The binding site on this DUF3558 domain-containing protein from Amycolatopsis poses a mixed chemical problem. Its strands expose nonpolar side chains, while the neighbouring loops and helix present prolines, amides, charged groups and bare backbone. A binder has to cover the greasy surface while compensating the polar groups for any water it displaces.

The target sequence is: MSALAAATVASLVACSGGGAADNNSSPSSSAPDASSSSADPSLKVPAPLPTQELLSDPCSALTDAQLADIGLAPPGKVSQGPPDLCGWSASTIPENRVNVGAVPQNKGGISDIYDQKAQQAYFQPVTVNGYPGVLAAADDLRSSGTCSLWVGITDQLAFTVVTMITTGQNKPKTCESAQKIGAAVVTHLKGAA

The starting design, an 85-residue helical minibinder, is: MKREKSYEELRREALEELIRMIKREAVEEKGFTEEEVDEYLSTPEGFKELMQKLSFSMNQKLIEVYAKFGDENFLKDFLEIAAEM

Predicted starting complex, target first:
Amino acid sequence: MSALAAATVASLVACSGGGAADNNSSPSSSAPDASSSSADPSLKVPAPLPTQELLSDPCSALTDAQLADIGLAPPGKVSQGPPDLCGWSASTIPENRVNVGAVPQNKGGISDIYDQKAQQAYFQPVTVNGYPGVLAAADDLRSSGTCSLWVGITDQLAFTVVTMITTGQNKPKTCESAQKIGAAVVTHLKGAA
Amino acid sequence: MKREKSYEELRREALEELIRMIKREAVEEKGFTEEEVDEYLSTPEGFKELMQKLSFSMNQKLIEVYAKFGDENFLKDFLEIAAEM
Repeated sequence: MSALAAATVASLVACSGGGAADNNSSPSSSAPDASSSSADPSLKVPAPLPTQELLSDPCSALTDAQLADIGLAPPGKVSQGPPDLCGWSASTIPENRVNVGAVPQNKGGISDIYDQKAQQAYFQPVTVNGYPGVLAAADDLRSSGTCSLWVGITDQLAFTVVTMITTGQNKPKTCESAQKIGAAVVTHLKGAA
Repeated sequence: MKREKSYEELRREALEELIRMIKREAVEEKGFTEEEVDEYLSTPEGFKELMQKLSFSMNQKLIEVYAKFGDENFLKDFLEIAAEM
């Protein structure tokens, strides 16, 4: 409680300054392929996934079988947003938590996170079950066990996974856990196609 | 020796700072009046509508606070604190 709360408050206060979006282009520059980042083919989804169930109920993102495989305890609890997120606790260490939800405010989907690259404390592109993703957050709390993953599922919609693994052997693996959970969500959505 | 803050104190401070950041962006960057922002933040529907008009960075910040401090009372507590400010 105290350690989590102290880090959280200080980080959040310090992170209120919006940055210029254009400084996320590291380069150069001559990035003709990135000259309009909206044209980056690496950010297009290979096939749009169904979105309606996830948008109406974020706790539908993972099946009970998937939750058991990951070590999360059903039922999930929806916290009303914006956006709405589903939270689960780990089955054996209940202070370890995960939140999942689609973020329809991001009308550019995963591209909106990429446009804000300069404002991210960490930014690591990943592929999640064949879909474009990124590990990124405004504050770097990975050493405290918190990791944020974003995954594009249509060209206009991404979902986020936030892991908070504060206790146990998986604390240093929080981003690996976020990616495993994101991959499971994509698997579920593929089966609903 | 200074007393360490409780979880509830830290959560409230995080919500207050988030509200302050939201109000500042709405007024200083998006052209709302303070009165308009207070009206948006008086209901859950207004809050949702306001956040759709604010920057992606502000929405990302909200999600990060929410992931850390969210519970079934998050929305209620957020709006109550906003009304006090």

All structures and binding effects here are predicted by computation, not measured in a laboratory. Substitutions are always in the binder, and each trial is compared with the running best.

## Trial 1

Q: Binder K68, on helix 4, rests against target L141 and hydrogen-bonds through its backbone to R97. What happens to affinity when K68F is introduced?

A: Predicted affinity falls, so the starting design stays. The ring meets target L141 and T146, but the binder shifts, losing hydrogen bonds to R97, Q105 and Q120 and a contact with W150. That displacement probably costs more than the ring gains.

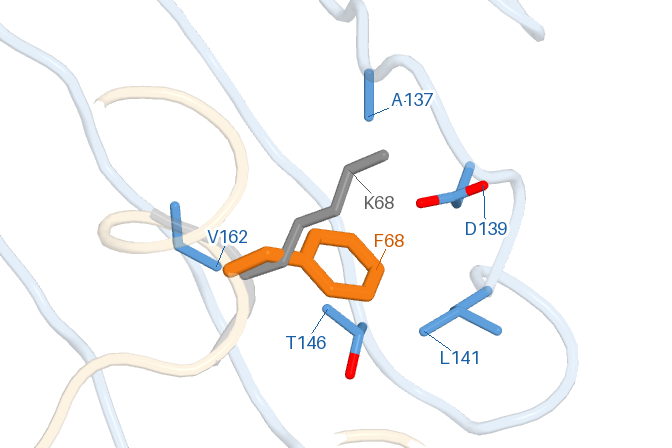
K68F near target A137, D139, L141, T146 and V162, with the old binder laid onto the new pose, the old side chain gray, the new one orange and target residues blue. In every panel, a dashed line is a polar contact in that particular model; some don't hold up in repeat predictions, and the text doesn't count them.

## Trial 2

Q: Beside K68, binder A67 touches target V162 and makes a backbone hydrogen bond to N99. With A67L+K68L, would the binder hold on more firmly?

A: No, less firmly, by prediction. L67 reaches target L85, W150 and T160, while L68 only grazes the surface. The binder moves, and its F47 and M51 leave target P82. Crowding at position 67 is plausible, though the two effects cannot be separated.

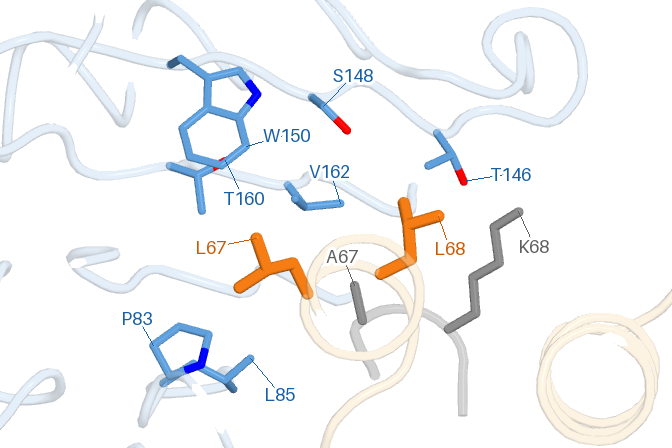
A67L+K68L with target P83, L85, T146, S148, W150, T160 and V162.

## Trial 3

Q: Binder E17, on helix 1, has no lasting target contact, while Q60, on helix 4, hydrogen-bonds to target Q120. What is the net effect of E17Q+Q60K?

A: A large net loss in predicted binding. K60 keeps the bond and touches target W150, but contacts with target Q105 and A138 disappear elsewhere. Partly burying a charge may be costly, although E17Q could also contribute.

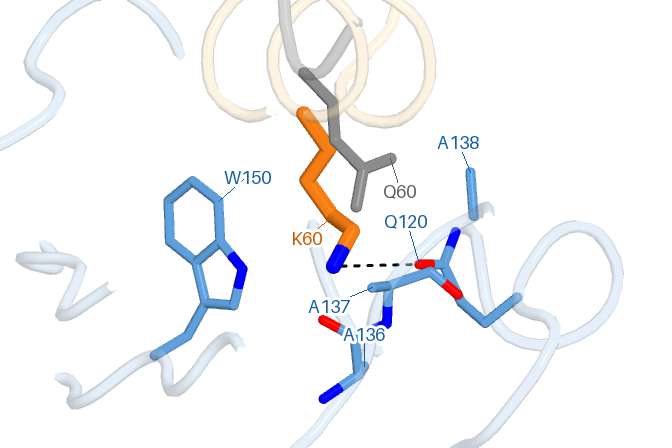
Q60K with target Q120, A136, A137, A138 and W150.

## Trial 4

Q: Binder I63, on helix 4, nestles against target P83 and V103. Would I63A leave the design binding any differently?

A: Yes, it is predicted to bind far more weakly. No reliable bound arrangement emerges, so new contacts cannot be described. Alanine is probably too short to cover this nonpolar patch.

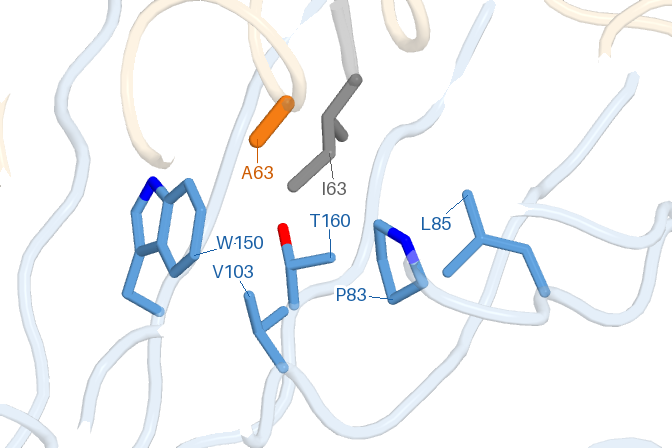
I63A with target P83, L85, V103, W150 and T160.

## Trial 5

Q: Binder A67 sits against target V162, with its backbone bonded to N99. What happens to affinity with A67Q?

A: Computed affinity falls. Glutamine still touches V162, but the N99 bond goes, as do contacts with target W150 and Q105 elsewhere. Together with trial 2, this suggests there is room only for a small side chain.

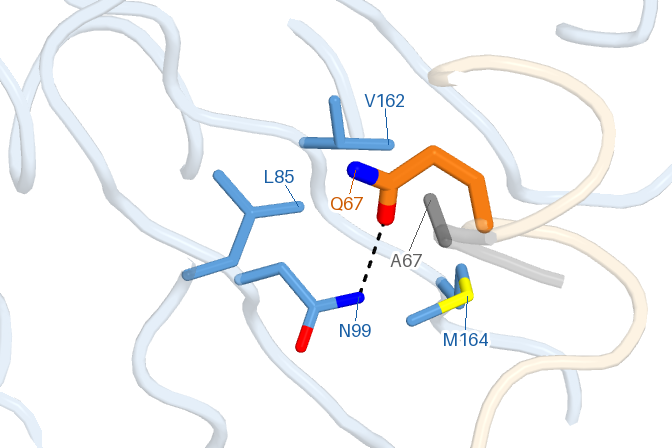
A67Q with target L85, N99, V162 and M164.

## Trial 6

Q: Binder F47, on helix 3, lies against target P82. Had F47W been made, would the binder grip more firmly?

A: No, about as firmly as before in the prediction, and F47 stays. Tryptophan covers target G81 as well as P82. Elsewhere a hydrogen bond to target R97 appears and one to Q105 is lost, so the changes may cancel.

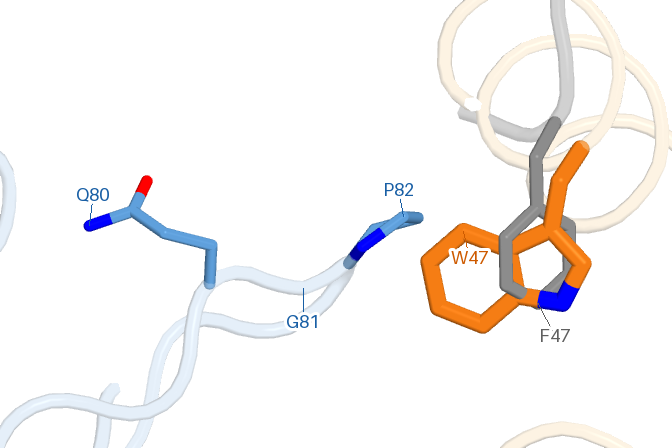
F47W with target Q80, G81 and P82.

## Trial 7

Q: Binder K61, on helix 4, forms a salt bridge with target D139. What is the net effect of K61L?

A: No net effect is predicted, and K61 is retained. Leucine trades the bridge for contact with target L12. Either that compensates, or the bridge is worth little, as is common for ion pairs exposed to water.

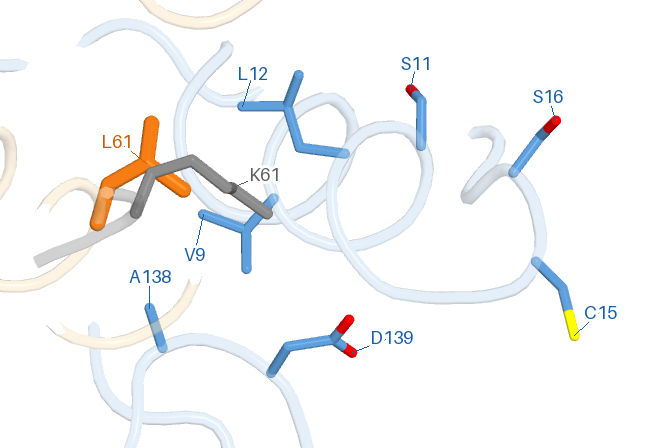
K61L with target V9, S11, L12, C15, S16, A138 and D139.

## Trial 8

Q: Binder S57, on helix 4, hydrogen-bonds to target Q116. Would S57K bind any differently from the running best?

A: Yes, more strongly in the prediction, and S57K is carried forward. K57 gives up the hydrogen bond and lies against target A138, as binder K61 now does too. Lysine's long carbon chain probably reaches surface that serine cannot, and its charge may suit nearby target D139.

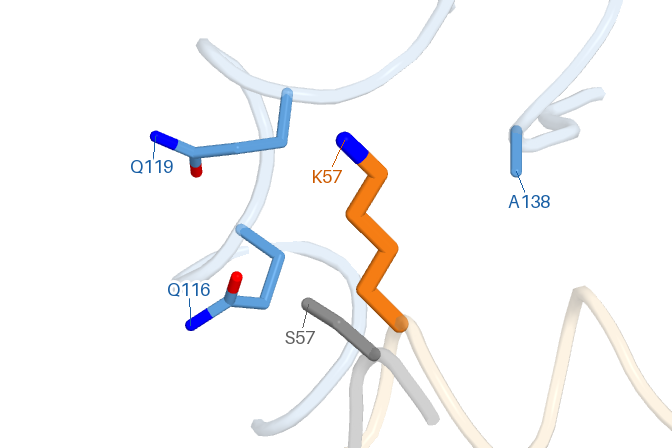
S57K with target Q116, Q119 and A138.

## Trial 9

Q: Binder S55, in a loop, has no stable target contact. Y66, on helix 4, currently hydrogen-bonds to the backbone of target Q80 and G81 and touches G81 and L85. What is the net effect of S55R+Y66R?

A: A net gain in predicted binding, and both join the running best. R55 merely brushes target Q116. R66 keeps the L85 contact and bonds to the S79 side chain and the backbone of S79, Q80, P82 and P83. Arginine's hydrogen-bond donors plausibly suit this loop, but this trial alone cannot divide the credit.

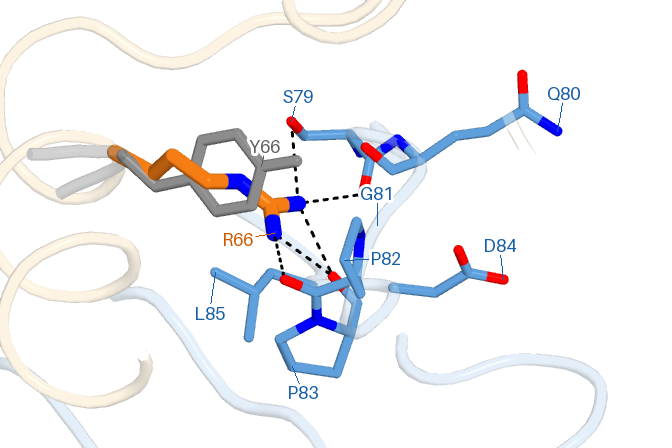
Y66R with target S79 through L85.

## Trial 10

Q: Binder F56, on helix 4, sits among target N106, I113, Q116 and W150. What happens to affinity when F56W is introduced?

A: Modelled affinity falls. Tryptophan keeps those neighbours and adds V103, but binder I63 loses target T160 and binder E64 loses target A137. The larger ring may disturb how the rest of the helix sits.

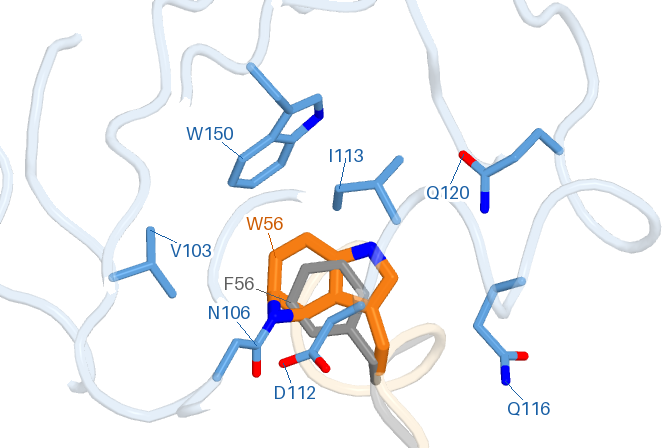
F56W with target V103, N106, D112, I113, Q116, Q120 and W150.

## Trial 11

Q: Binder L62, on helix 4, leans on target P82. With L62Y, would the binder hold on more firmly?

A: No, the predicted hold is less firm. Tyrosine hydrogen-bonds to the P82 backbone in place of the packing, and binder F56 and L75 lose target Q116 and Q80, respectively. Nonpolar contact with the proline ring seems the more valuable interaction here.

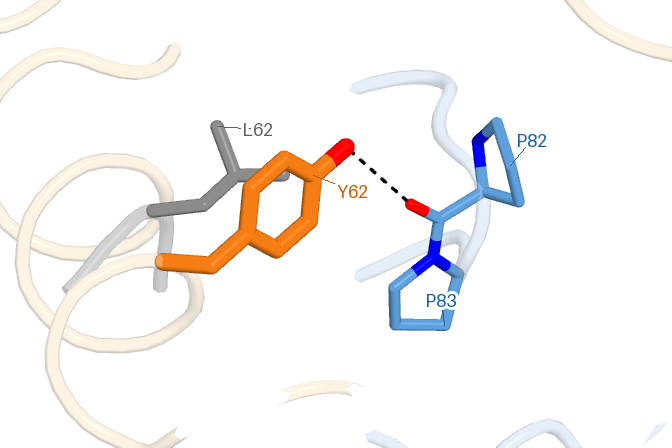
L62Y with target P82 and P83.

## Trial 12

Q: Binder F47 also rests on target P82. What is the net effect of altering the running best by F47I?

A: A net loss in computed binding. Isoleucine still touches P82, but binder D71 and L75 lose their contacts with target S79 and Q80. Since tryptophan is tolerated here, a flat aromatic face probably suits the proline better than a branched chain.

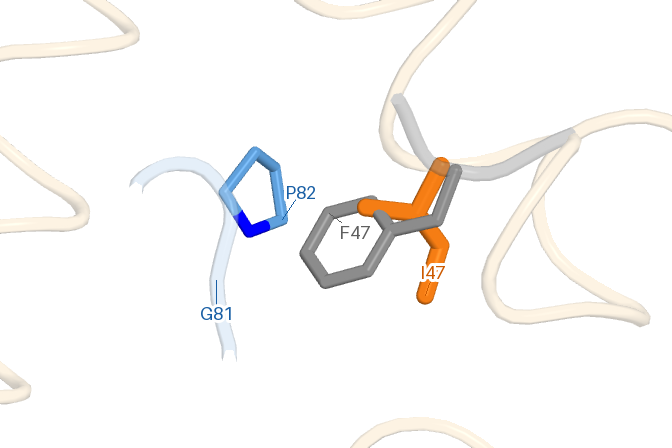
F47I with target G81 and P82.

## Trial 13

Q: Binder R66 touches target L85 and bonds to the S79 side chain and the backbone of S79, Q80, P82 and P83. Would R66Y leave binding any different?

A: Yes, it is expected to be far weaker. Tyrosine lies against S79 and L85 but, of those hydrogen bonds, keeps only the link to the S79 backbone. Binder R55 is still present, so this isolates position 66 and suggests that Y66R drives the gain in trial 9.

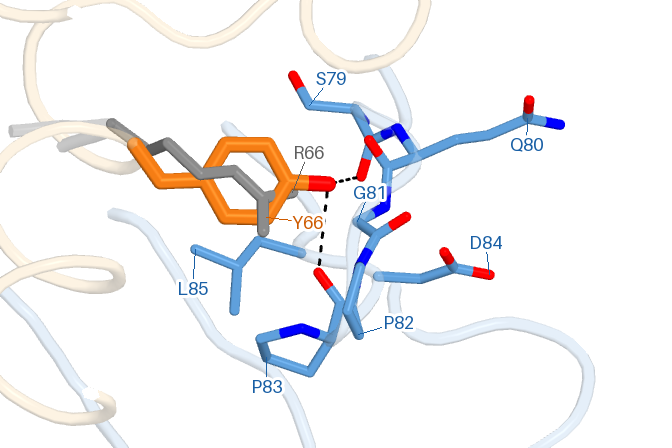
R66Y with target S79 through L85.

## Trial 14

Q: The running best still has R66, bonded along the target's S79 to P83 stretch. What happens to affinity with R66H?

A: Predicted affinity rises, and H66 is carried forward. Histidine bonds to the S79 side chain and the backbone of S79, Q80 and P83, while pressing against S79, Q80 and L85. Binder Q60 and I63 also gain contact with target W150. A compact polar ring may satisfy the loop while letting helix 4 settle closer.

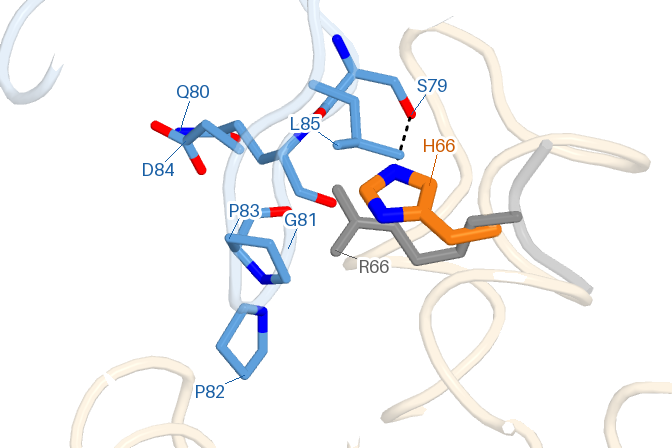
R66H with target S79 through L85.

## Trial 15

Q: Binder K68 now makes only its backbone hydrogen bond to target R97. With K68F in this setting, would the binder hold on more firmly?

A: No, about as firmly as before, by prediction, so K68 stays. Phenylalanine keeps the bond and touches target M164. The shift seen in trial 1 does not recur, which may explain why the same substitution is harmless here.

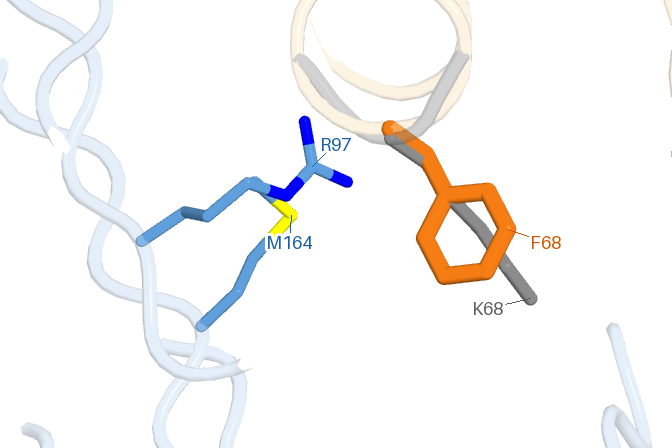
K68F with target R97 and M164.

## Trial 16

Q: Binder I63 now fits against target P83, V103 and W150. What is the net effect of I63W?

A: A large net loss in modelled binding. Tryptophan keeps P83 and V103 but meets Q105 and N106 instead of W150. The binder shifts, pulling its F56 off target I113 and W150, and new salt bridges to target D139 and K77 do not compensate. Given trial 4, the space appears to need a medium-sized nonpolar group.

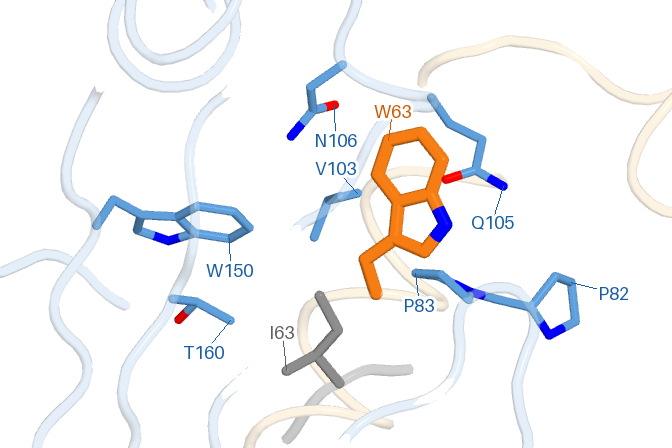
I63W with target P82, P83, V103, Q105, N106, W150 and T160.

## Trial 17

Q: Binder L75, on helix 5, touches target Q80. Would L75Y bind any differently from the running best?

A: Yes, more weakly in the prediction. Tyrosine spreads over target Q80, G81 and P82, while binder H66 loses both its packing and its hydrogen bond with Q80. The two side chains probably compete for the same stretch of loop.

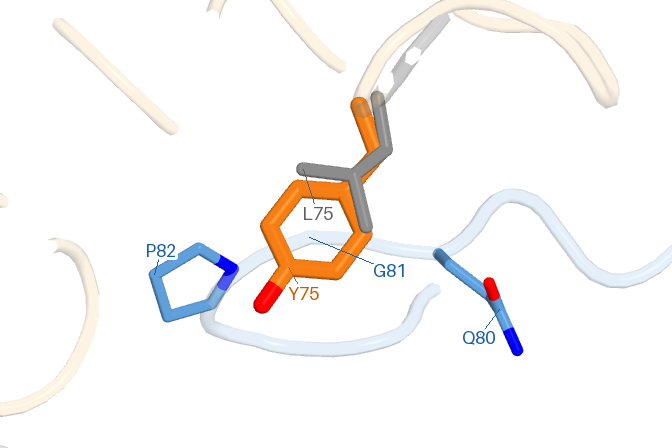
L75Y with target Q80, G81 and P82.

## What the target wants

The best design overall carries S55R+S57K+Y66H and is predicted to bind far better than the start.

Its sequence is: MKREKSYEELRREALEELIRMIKREAVEEKGFTEEEVDEYLSTPEGFKELMQKLRFKMNQKLIEVHAKFGDENFLKDFLEIAAEM

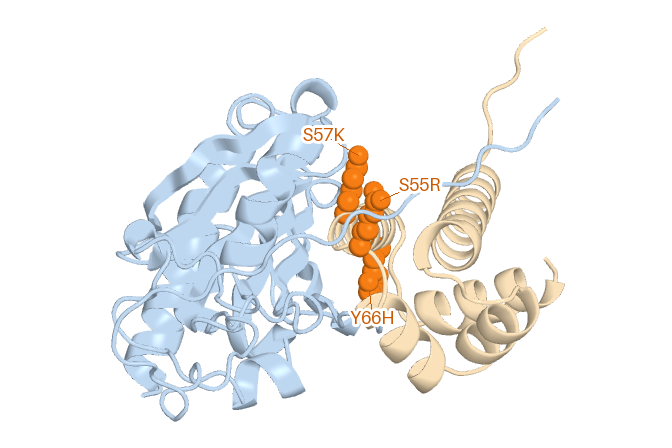
The whole final complex, with the target pale blue, the binder pale orange and the side chains that differ from the start as orange spheres.

The predictions favor a closely fitted nonpolar face on binder helix 4: phenylalanine at 56 against target I113 and W150, isoleucine at 63 against target P83, V103 and W150, and alanine at 67 against target V162. They disfavor enlarging any of these, or shrinking position 63 to alanine.

Along the target's S79 to P83 stretch, they favor a side chain at binder position 66 that hydrogen-bonds to both the backbone and the S79 hydroxyl, with histidine ahead of arginine and tyrosine well behind. An aromatic ring at binder position 47 and leucine rather than tyrosine at 62 and 75 complete the cover.

At the polar edge, lysine is favored over serine at binder position 57, and the salt bridge from 61 appears replaceable. Glutamine is the safer choice at 60, though lysine is tested there only as part of a pair. Above all, the predictions argue against bulk that wins a local contact while dislodging the rest of the interface.